Substitutions in an antibody Fv modelled against an archaeal thioredoxin

The target was the thiol reductase thioredoxin of an Archaeoglobales archaeon.

Target sequence: MIELNKENFDETISNGIVLVDFYSKQCGKCKLIEPILDDLSTKFNVKFAKLNVRENREIARRYGIIGLPVLILFENGKVLGKLKPKSDKEVKEFIESFLKS

Starting Fv, numbered sequentially along each chain: VH: QVQLQESGPGLVAPSQSLSITCTVSGFSLSSAVINWVRQPPGKGLEWLGMILPDDDTSYNSALKSRLSISKDNSKSQVFLKMNSLHTDDTARYYCARLKHGAMGYWGQGTTLTVSS VL: DIVLTQSPASLSASVGETVTITCRASGNAGTNLAWYQQKQGKSPQLLVYYVSNLMDGVPSRFSGSGSGTQYSLKINSLQPEDFGSYYCQHRDGLTLTFGGGTKLEIK

Predicted starting complex, target first:
């Protein structure tokens, strides 16, 4: 997964569909979900990325990130939806709501 | 197997409120996008709104002031509320699950008649 | 918001004919365009998503095409079970819009 920061976030989400994992190193659930997202990133033709909220507080505030982890699906820079992920099945169902494949 | 089923009051008087329940099975409501659609007798389809996994909602702008969509993930239920009913709200009401950016799974619908 | 205008509003055709139903968008609708079939007394069913992708179980005699403001659903070799109403639908972010529908009657 691509690591996002203030320099690449806006460009990365601006074209097509992008899934962003909002996480922190202090978040235990975030560590459990990351391997699931890495695996799914090889199975879907969608850009998977991650953003550390502690290092990018302005971006986290922009999208109202309150609890972690949060997945946000973007389409051409606009939010399509947010998910508090629990399993790979939930992440797949969420992505498939909007994707052709 | 994915299933959706609507239930509602059938007949309601004008100026009253509508409450319709969509009960789902075969998938997790906490990861799904559920839409409401209506169809007046002999007329076309009208999208009413949707509820997202995080309970955020989007509504048809023409009806937004009268609509409320909510859900209870533990009961696998989605709720449509519509206030200030008038006879033009007579229609068949559907819930549907989003897939591929479209409504891939539909309930059978429930009929609402608004009449004195 | 984008308005979808379907044409014709109704048509009659014989079994074995090829028909084309048109959906015109008031602005660029892109690839978020779908087609539904609704048989009388039944719920709508998704036929085509992302302009040209068929849902599983949809016969290959159906095809979708188009771009920009002009989209079409084509039914080759029309069958008796194909009669009913057809709707196009566009998604713009979290807003969905239907066309007015096309009623297809089999002669």
């Amino acid at each position: 997964m691509i690591e996002l920061n203030k320099e690449n976030f806006d460009e990365t989400i601006s074209n097509g569909i992008v899934l962003v994992d909002f996480y922190s190193k202090q978040c235990g659930k975030c560590k459990l979900i990351e391997p699931i997202l890495d695996d799914l990133s090889t199975k879907f033709n969608v850009k998977f990325a991650k953003l550390n909220v502690r290092e990018n507080r302005e971006i986290a505030r922009r999208y109202g990130i309150i609890g972690l982890p949060v997945l946000i699906l973007f389409e051409n820079g606009k939010v399509l939806g947010k998910l508090k992920p629990k399993s790979d099945k939930e992440v797949k169902e969420f992505i498939e709501s909007f994707l052709k494949s | 197997q994915v299933q959706l089923q609507e239930s509602g009051p059938g007949l309601v008087a004008p100026s009253q409120s509508l409450s319709i329940t969509c009960t789902v099975s075969g998938f997790s409501l906490s990861s799904a996008v559920i839409n409401w659609v209506r169809q007046p007798p002999g007329k076309g389809l009208e999208w009413l709104g949707m509820i997202l996994p995080d309970d955020d909602t989007s509504y048809n702008s023409a009806l937004k002031s009268r609509l409320s969509i909510s859900k209870d993930n533990s009961k696998s239920q989605v709720f449509l509320k519509m206030n200030s009913l008038h006879t033009d709200d007579t229609a068949r009401y559907y819930c549907a699950r989003l897939k591929h950016g479209a409504m891939g799974y539909w309930g059978q619908g429930t009929t609402l008649t608004v009449s004195s | 918001d984008i308005v979808l205008t379907q044409s014709p509003a109704s048509l009659s055709a014989s079994v074995g004919e090829t028909v084309t139903i048109t959906c015109r968008a008031s602005g660029n609708a892109g690839t978020n365009l779908a087609w539904y079939q609704q048989k009388q007394g039944k719920s709508p069913q998704l036929l085509v998503y992302y302009v040209s992708n068929l849902m599983d179980g949809v016969p290959s005699r159906f095809s979708g095409s188009g771009s920009g403001t002009q989209y079409s659903l084509k039914i080759n070799s029309l069958q008796p079970e194909d009669f009913g109403s057809y709707y196009c639908q566009h998604r713009d972010g979290l807003t969905l819009t239907f066309g007015g529908g096309t009623k297809l009657e089999i002669k």

All structures and effects on binding described here were computed with a model rather than measured.

The first candidate carried VH D54→R in CDR-H2, where the aspartate had rested against target K82. The predicted effect was positive, and this became the parent. The arginine kept that contact and also reached target K84. Since this brought like charges together, longer reach is a more plausible explanation than electrostatics.

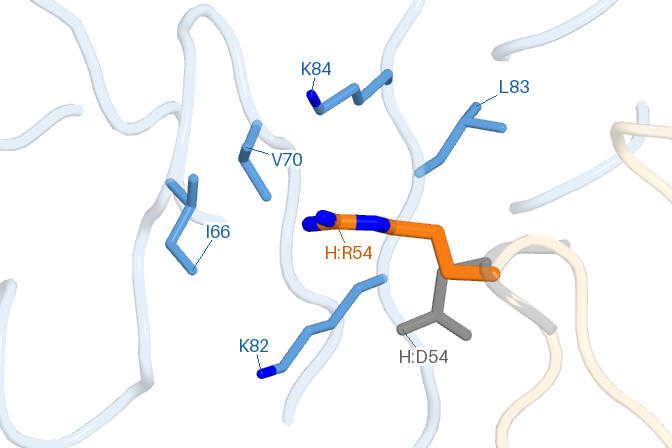
VH D54→R near target K82, L83 and K84, with the old side chain in gray, the new one in orange and target residues in blue. The close-ups each come from a single predicted structure, whose polar contacts are dashed; a bond that most other predictions lack is treated as absent in the text.

VH K99→L replaced a CDR-H3 lysine that formed a salt bridge with target E96. The modelled interface improved, and the substitution was kept. Leucine lay against E96, while VL Y50 gained contact with target F98, VH S28 gained a backbone hydrogen bond to target E93, and VL Y49 left target K100. A compact nonpolar side chain may have seated the loop better, outweighing the lost ion pair.

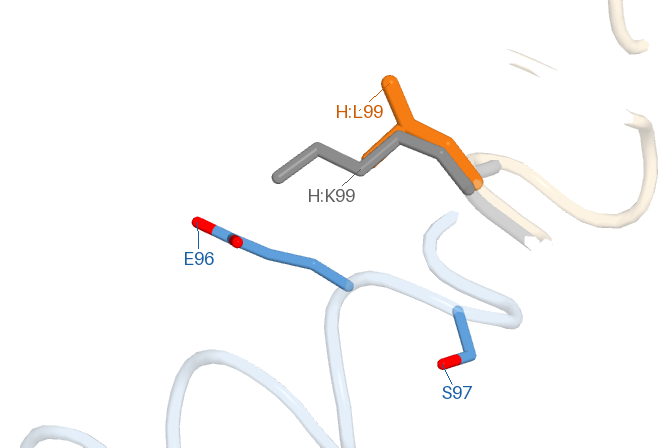
VH K99→L beside target E96 and S97.

VH S30→D/VL N32→T altered residues in CDR-H1 and CDR-L1 that hydrogen-bonded to target E90 and E75, respectively. Predicted binding was essentially unchanged, so the parent stayed. The aspartate paired with target K86 but sat near the like-charged E90, the threonine made no lasting contact, and VH S28 lost its hydrogen bonds. The new salt bridge may have offset these losses.

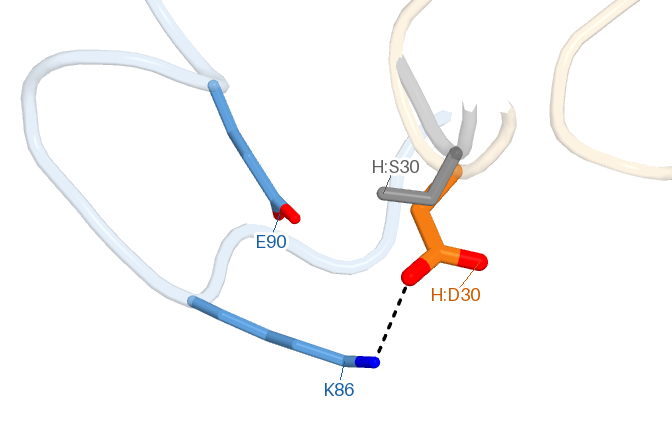
VH S30→D with target K86 and E90.

In CDR-L3, VL R91→K exchanged an arginine that formed a salt bridge with target E75 and leaned on target F98. By the model, this candidate was far less likely to bind, and it could not be placed reliably. Positive charge alone seemed insufficient: lysine lacks the flat guanidinium group that can engage a carboxylate while lying against an aromatic ring.

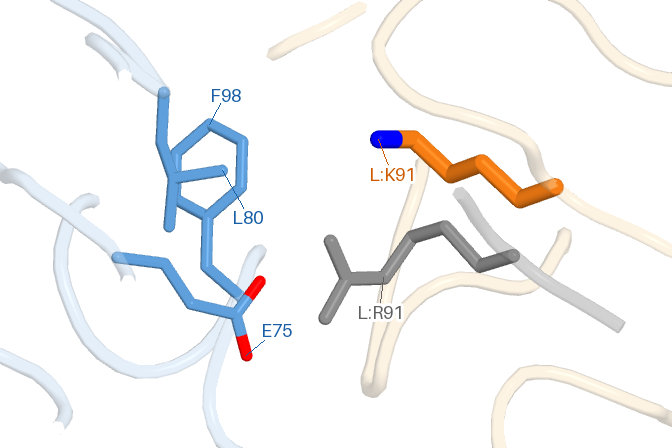
VL R91→K among target E75, L80 and F98.

VL L94→I changed a CDR-L3 leucine in contact with target L80 and F98. The result was a predicted loss. Isoleucine touched only L80, and VL Y50 also lost contact with F98. Branching closer to the backbone probably made a worse match for this hydrophobic patch.

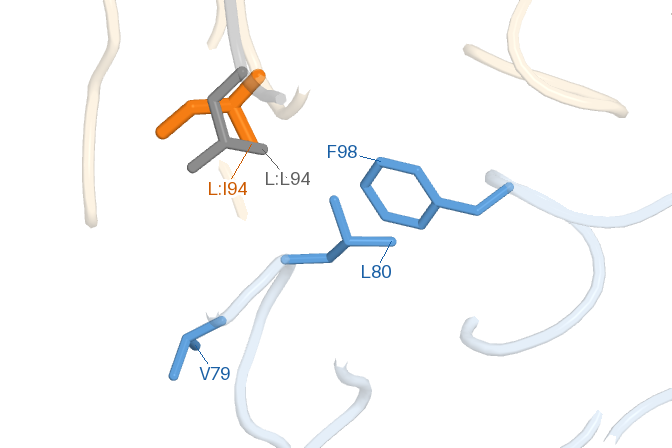
VL L94→I near target V79, L80 and F98.

VH L99→Q put an amide in place of the leucine lying against target E96. This was a much poorer predicted binder, with no dependable binding geometry. Because leucine had also outperformed lysine, the position appeared to favor an aliphatic side chain over a polar one, despite the acidic neighbor.

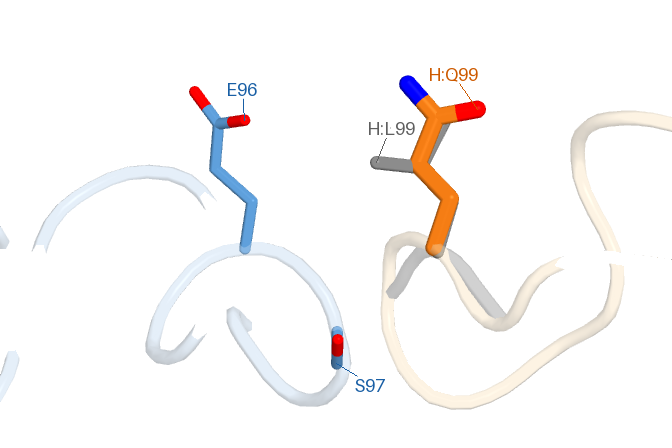
VH L99→Q, overlaid on the parent's pose, with target E96 and S97.

VH L98→M concerned the adjacent CDR-H3 leucine, which sat against target S97 and F98. The predicted effect was neutral, and the parent was retained. Methionine touched the same residues, as might be expected of a flexible hydrophobic side chain of similar volume.

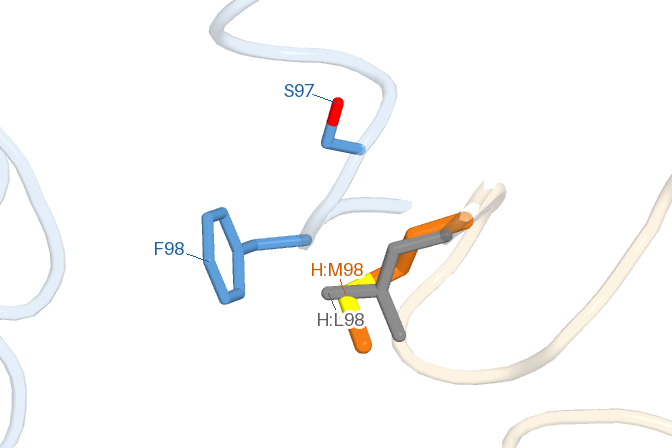
VH L98→M beside target S97 and F98.

VL L94→F introduced an aromatic ring where leucine bridged target L80 and F98. The modelled interface deteriorated sharply. Like isoleucine, phenylalanine kept L80 but missed F98, and VL Y50 lost its contact with target L99. The site apparently required leucine's shape as well as its hydrophobicity.

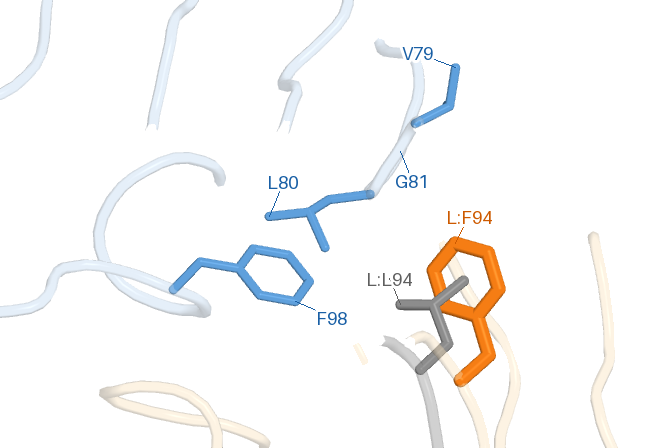
VL L94→F with target V79, L80, G81 and F98.

VL G93→E added a side chain to a CDR-L3 position that had only grazed target E75 and L80. The model rated this candidate less likely to bind. The glutamate lay against target K78 without forming a salt bridge, so it may have been partly shielded from water with little compensation, in the vicinity of the acidic E75.

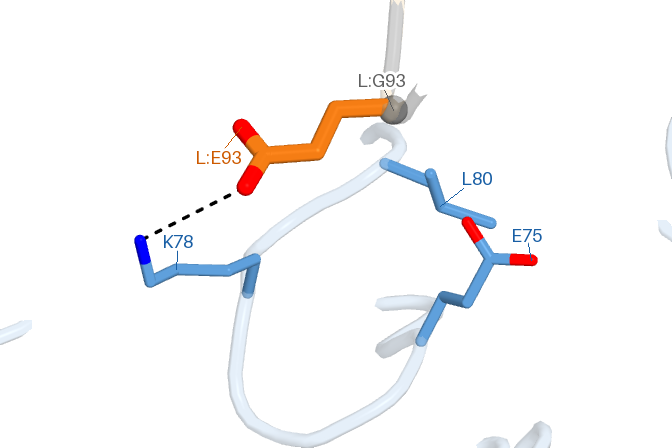
VL G93→E near target E75, K78 and L80.

VH P53→L replaced the CDR-H2 proline resting on target F94. A large predicted loss followed. Leucine touched target L83 as well as F94, but VH R54 lost contact with target K84 and VH S28 lost its hydrogen bond to target E90. The small, rigid proline had probably helped hold the surrounding loops in position.

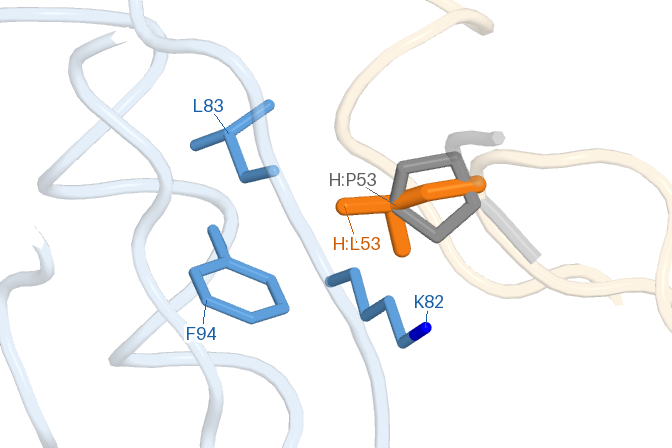
VH P53→L with target K82, L83 and F94.

VH L98→M/VL G93→H combined changes to the leucine against target S97 and F98 and the glycine at the edge of target E75 and L80. The pair gave a predicted gain and became the parent. Methionine preserved the leucine's contacts, while histidine settled against target K78 and L80 and hydrogen-bonded to the backbone of target V79. As methionine alone had been neutral, histidine was the likely contributor, although it was not tested separately. Its ring could both cover the strand and bond to it, without glutamate's negative charge.

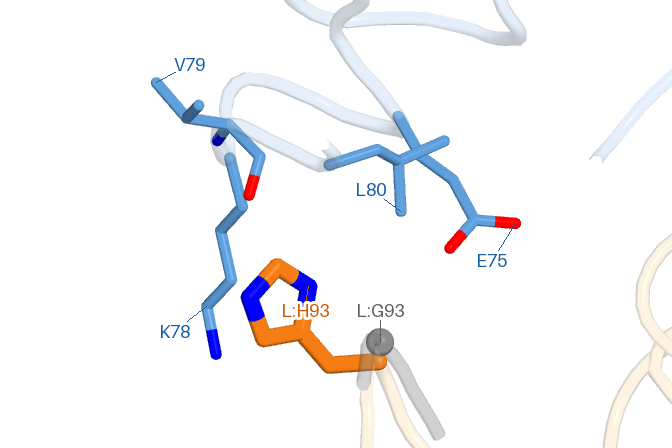
VL G93→H with target E75, K78, V79 and L80.

VH S30→V/VH R97→S changed the serine hydrogen-bonded to target E90 and a CDR-H3 arginine that formed a salt bridge with target E96. The predicted effect was strongly negative, and the model found no convincing complex. Neither replacement could reproduce the original polar interaction. The serine's bond had been given up earlier without net cost, which cast suspicion on the loss of arginine, but the effects could not be separated.

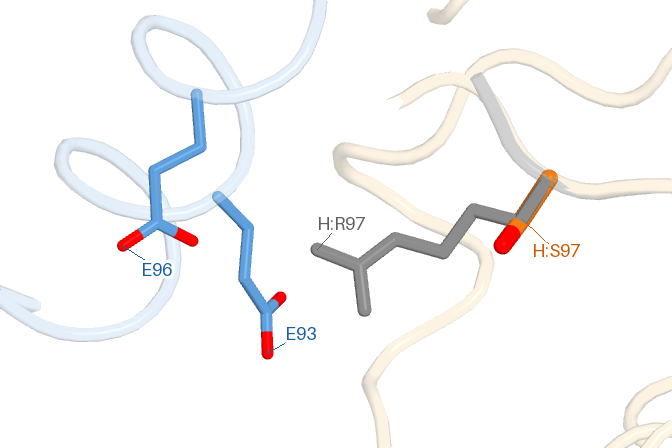
VH R97→S, overlaid on the parent's pose, near target E93 and E96.

VL R91→G removed the side chain that engaged target E75 and F98. This candidate was a far poorer predicted binder, and its placement was uncertain. Together with the lysine result, this suggested that both the charge and the shape of arginine mattered.

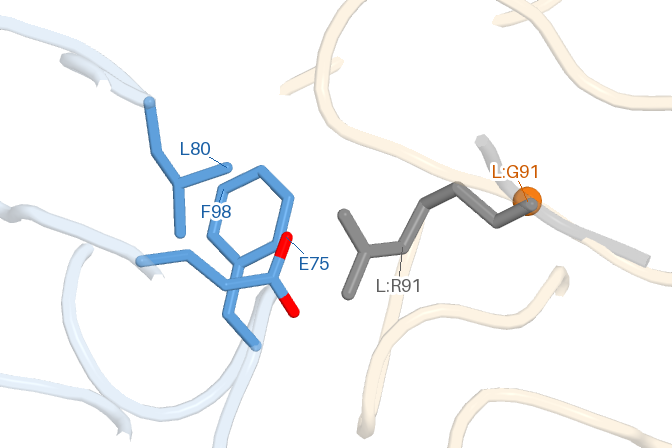
VL R91→G, overlaid on the parent's pose, with target E75, L80 and F98.

VH G101→R/VL N32→Q enlarged a CDR-H3 glycine, whose backbone hydrogen-bonded to that of target S97, and the asparagine bonded to target E75. Binding became much less likely by the model, which gave no trustworthy arrangement. Arginine may have crowded the close approach of the backbones, or glutamine may have been too long for its site. The pair did not distinguish these possibilities.

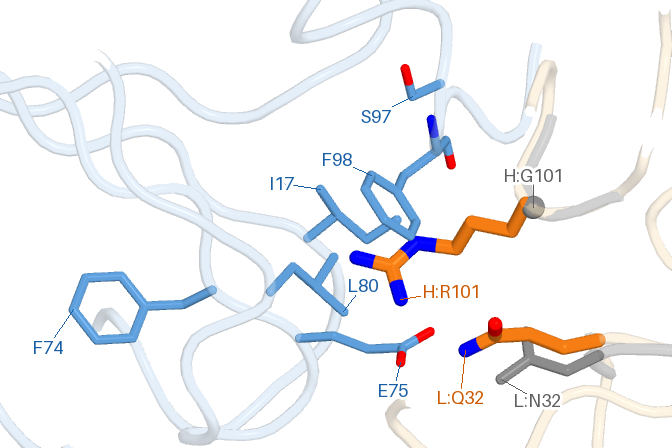
VH G101→R/VL N32→Q, overlaid on the parent's pose, with target I17, F74, E75, L80, S97 and F98.

VH S28→N altered a CDR-H1 serine that hydrogen-bonded to target E90 and, through its backbone, to target E93. The modelled interface was about as good as before, and the parent stood. Asparagine kept the backbone bond and touched both glutamates, but its side chain bonded to E93 instead of E90, apparently an even exchange.

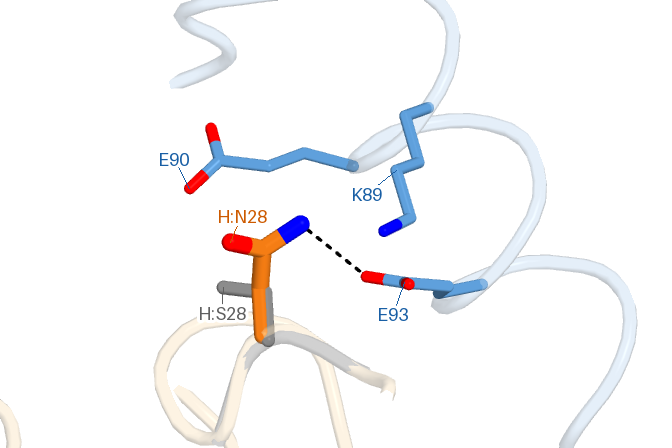
VH S28→N near target K89, E90 and E93.

VH M98→Y placed a phenolic ring where methionine met target S97 and F98. The predicted loss was large. Tyrosine still touched both residues, but VL Y50 lost contact with F98. These contacts only partly explained the result; a site that accepted leucine and methionine may have lacked room for a rigid ring.

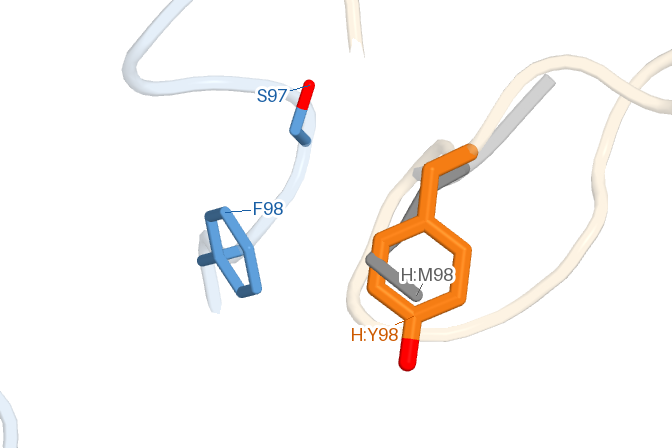
VH M98→Y beside target S97 and F98.

VH V33→N/VH L99→F replaced the CDR-H1 valine against target F98 and the leucine against target E96. The modelled interface deteriorated greatly. The Fv bound in a different orientation, in which neither new residue made steady contact with the target. Polarity beside F98, extra bulk beside E96, or both could have disfavored the original arrangement.

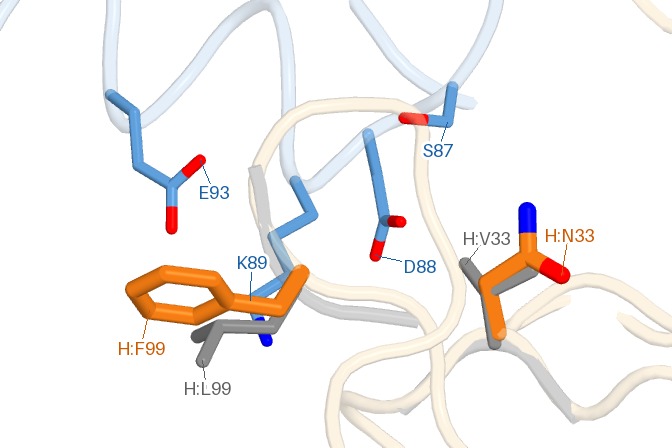
VH V33→N/VH L99→F, with the parent overlaid on the new pose, near target S87, D88, K89 and E93.

The best design overall carried VH D54→R/VH L98→M/VH K99→L/VL G93→H. It was a far better predicted binder than the starting Fv, and its interface was modelled with confidence.

Final sequence: VH: QVQLQESGPGLVAPSQSLSITCTVSGFSLSSAVINWVRQPPGKGLEWLGMILPRDDTSYNSALKSRLSISKDNSKSQVFLKMNSLHTDDTARYYCARMLHGAMGYWGQGTTLTVSS VL: DIVLTQSPASLSASVGETVTITCRASGNAGTNLAWYQQKQGKSPQLLVYYVSNLMDGVPSRFSGSGSGTQYSLKINSLQPEDFGSYYCQHRDHLTLTFGGGTKLEIK

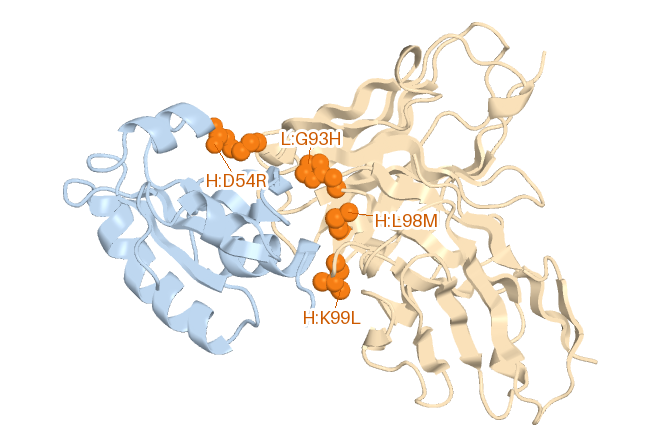
The whole final complex, with the target in pale blue, the Fv in pale orange and the side chains that differ from the start as orange spheres.

On this target, the predictions favored a close nonpolar fit around F98 and its neighbors L80 and F94. Leucine at VL 94, leucine or methionine at VH 98 and proline at VH 53 suited these surfaces, supported by VH V33 and VL Y50. Arginine at VL 91 was preferred for engaging target E75 and F98 together. Beside target E96, the favored arrangement had leucine at VH 99, with VH R97 supplying the salt bridge and the backbones of VH H100 and G101 bonding to the end of the target helix.

Toward the edges, the predictions favored histidine at VL 93 along the target's K78–L80 strand, and arginine at VH 54 against target K82 and K84. Small polar residues in CDR-H1 served target E90 and E93, with some latitude. They argued against aromatic rings at VH 98 or VL 94, isoleucine at VL 94, leucine at VH 53, polar side chains at VH 99, glutamate at VL 93, and exchanging VL R91 even for lysine.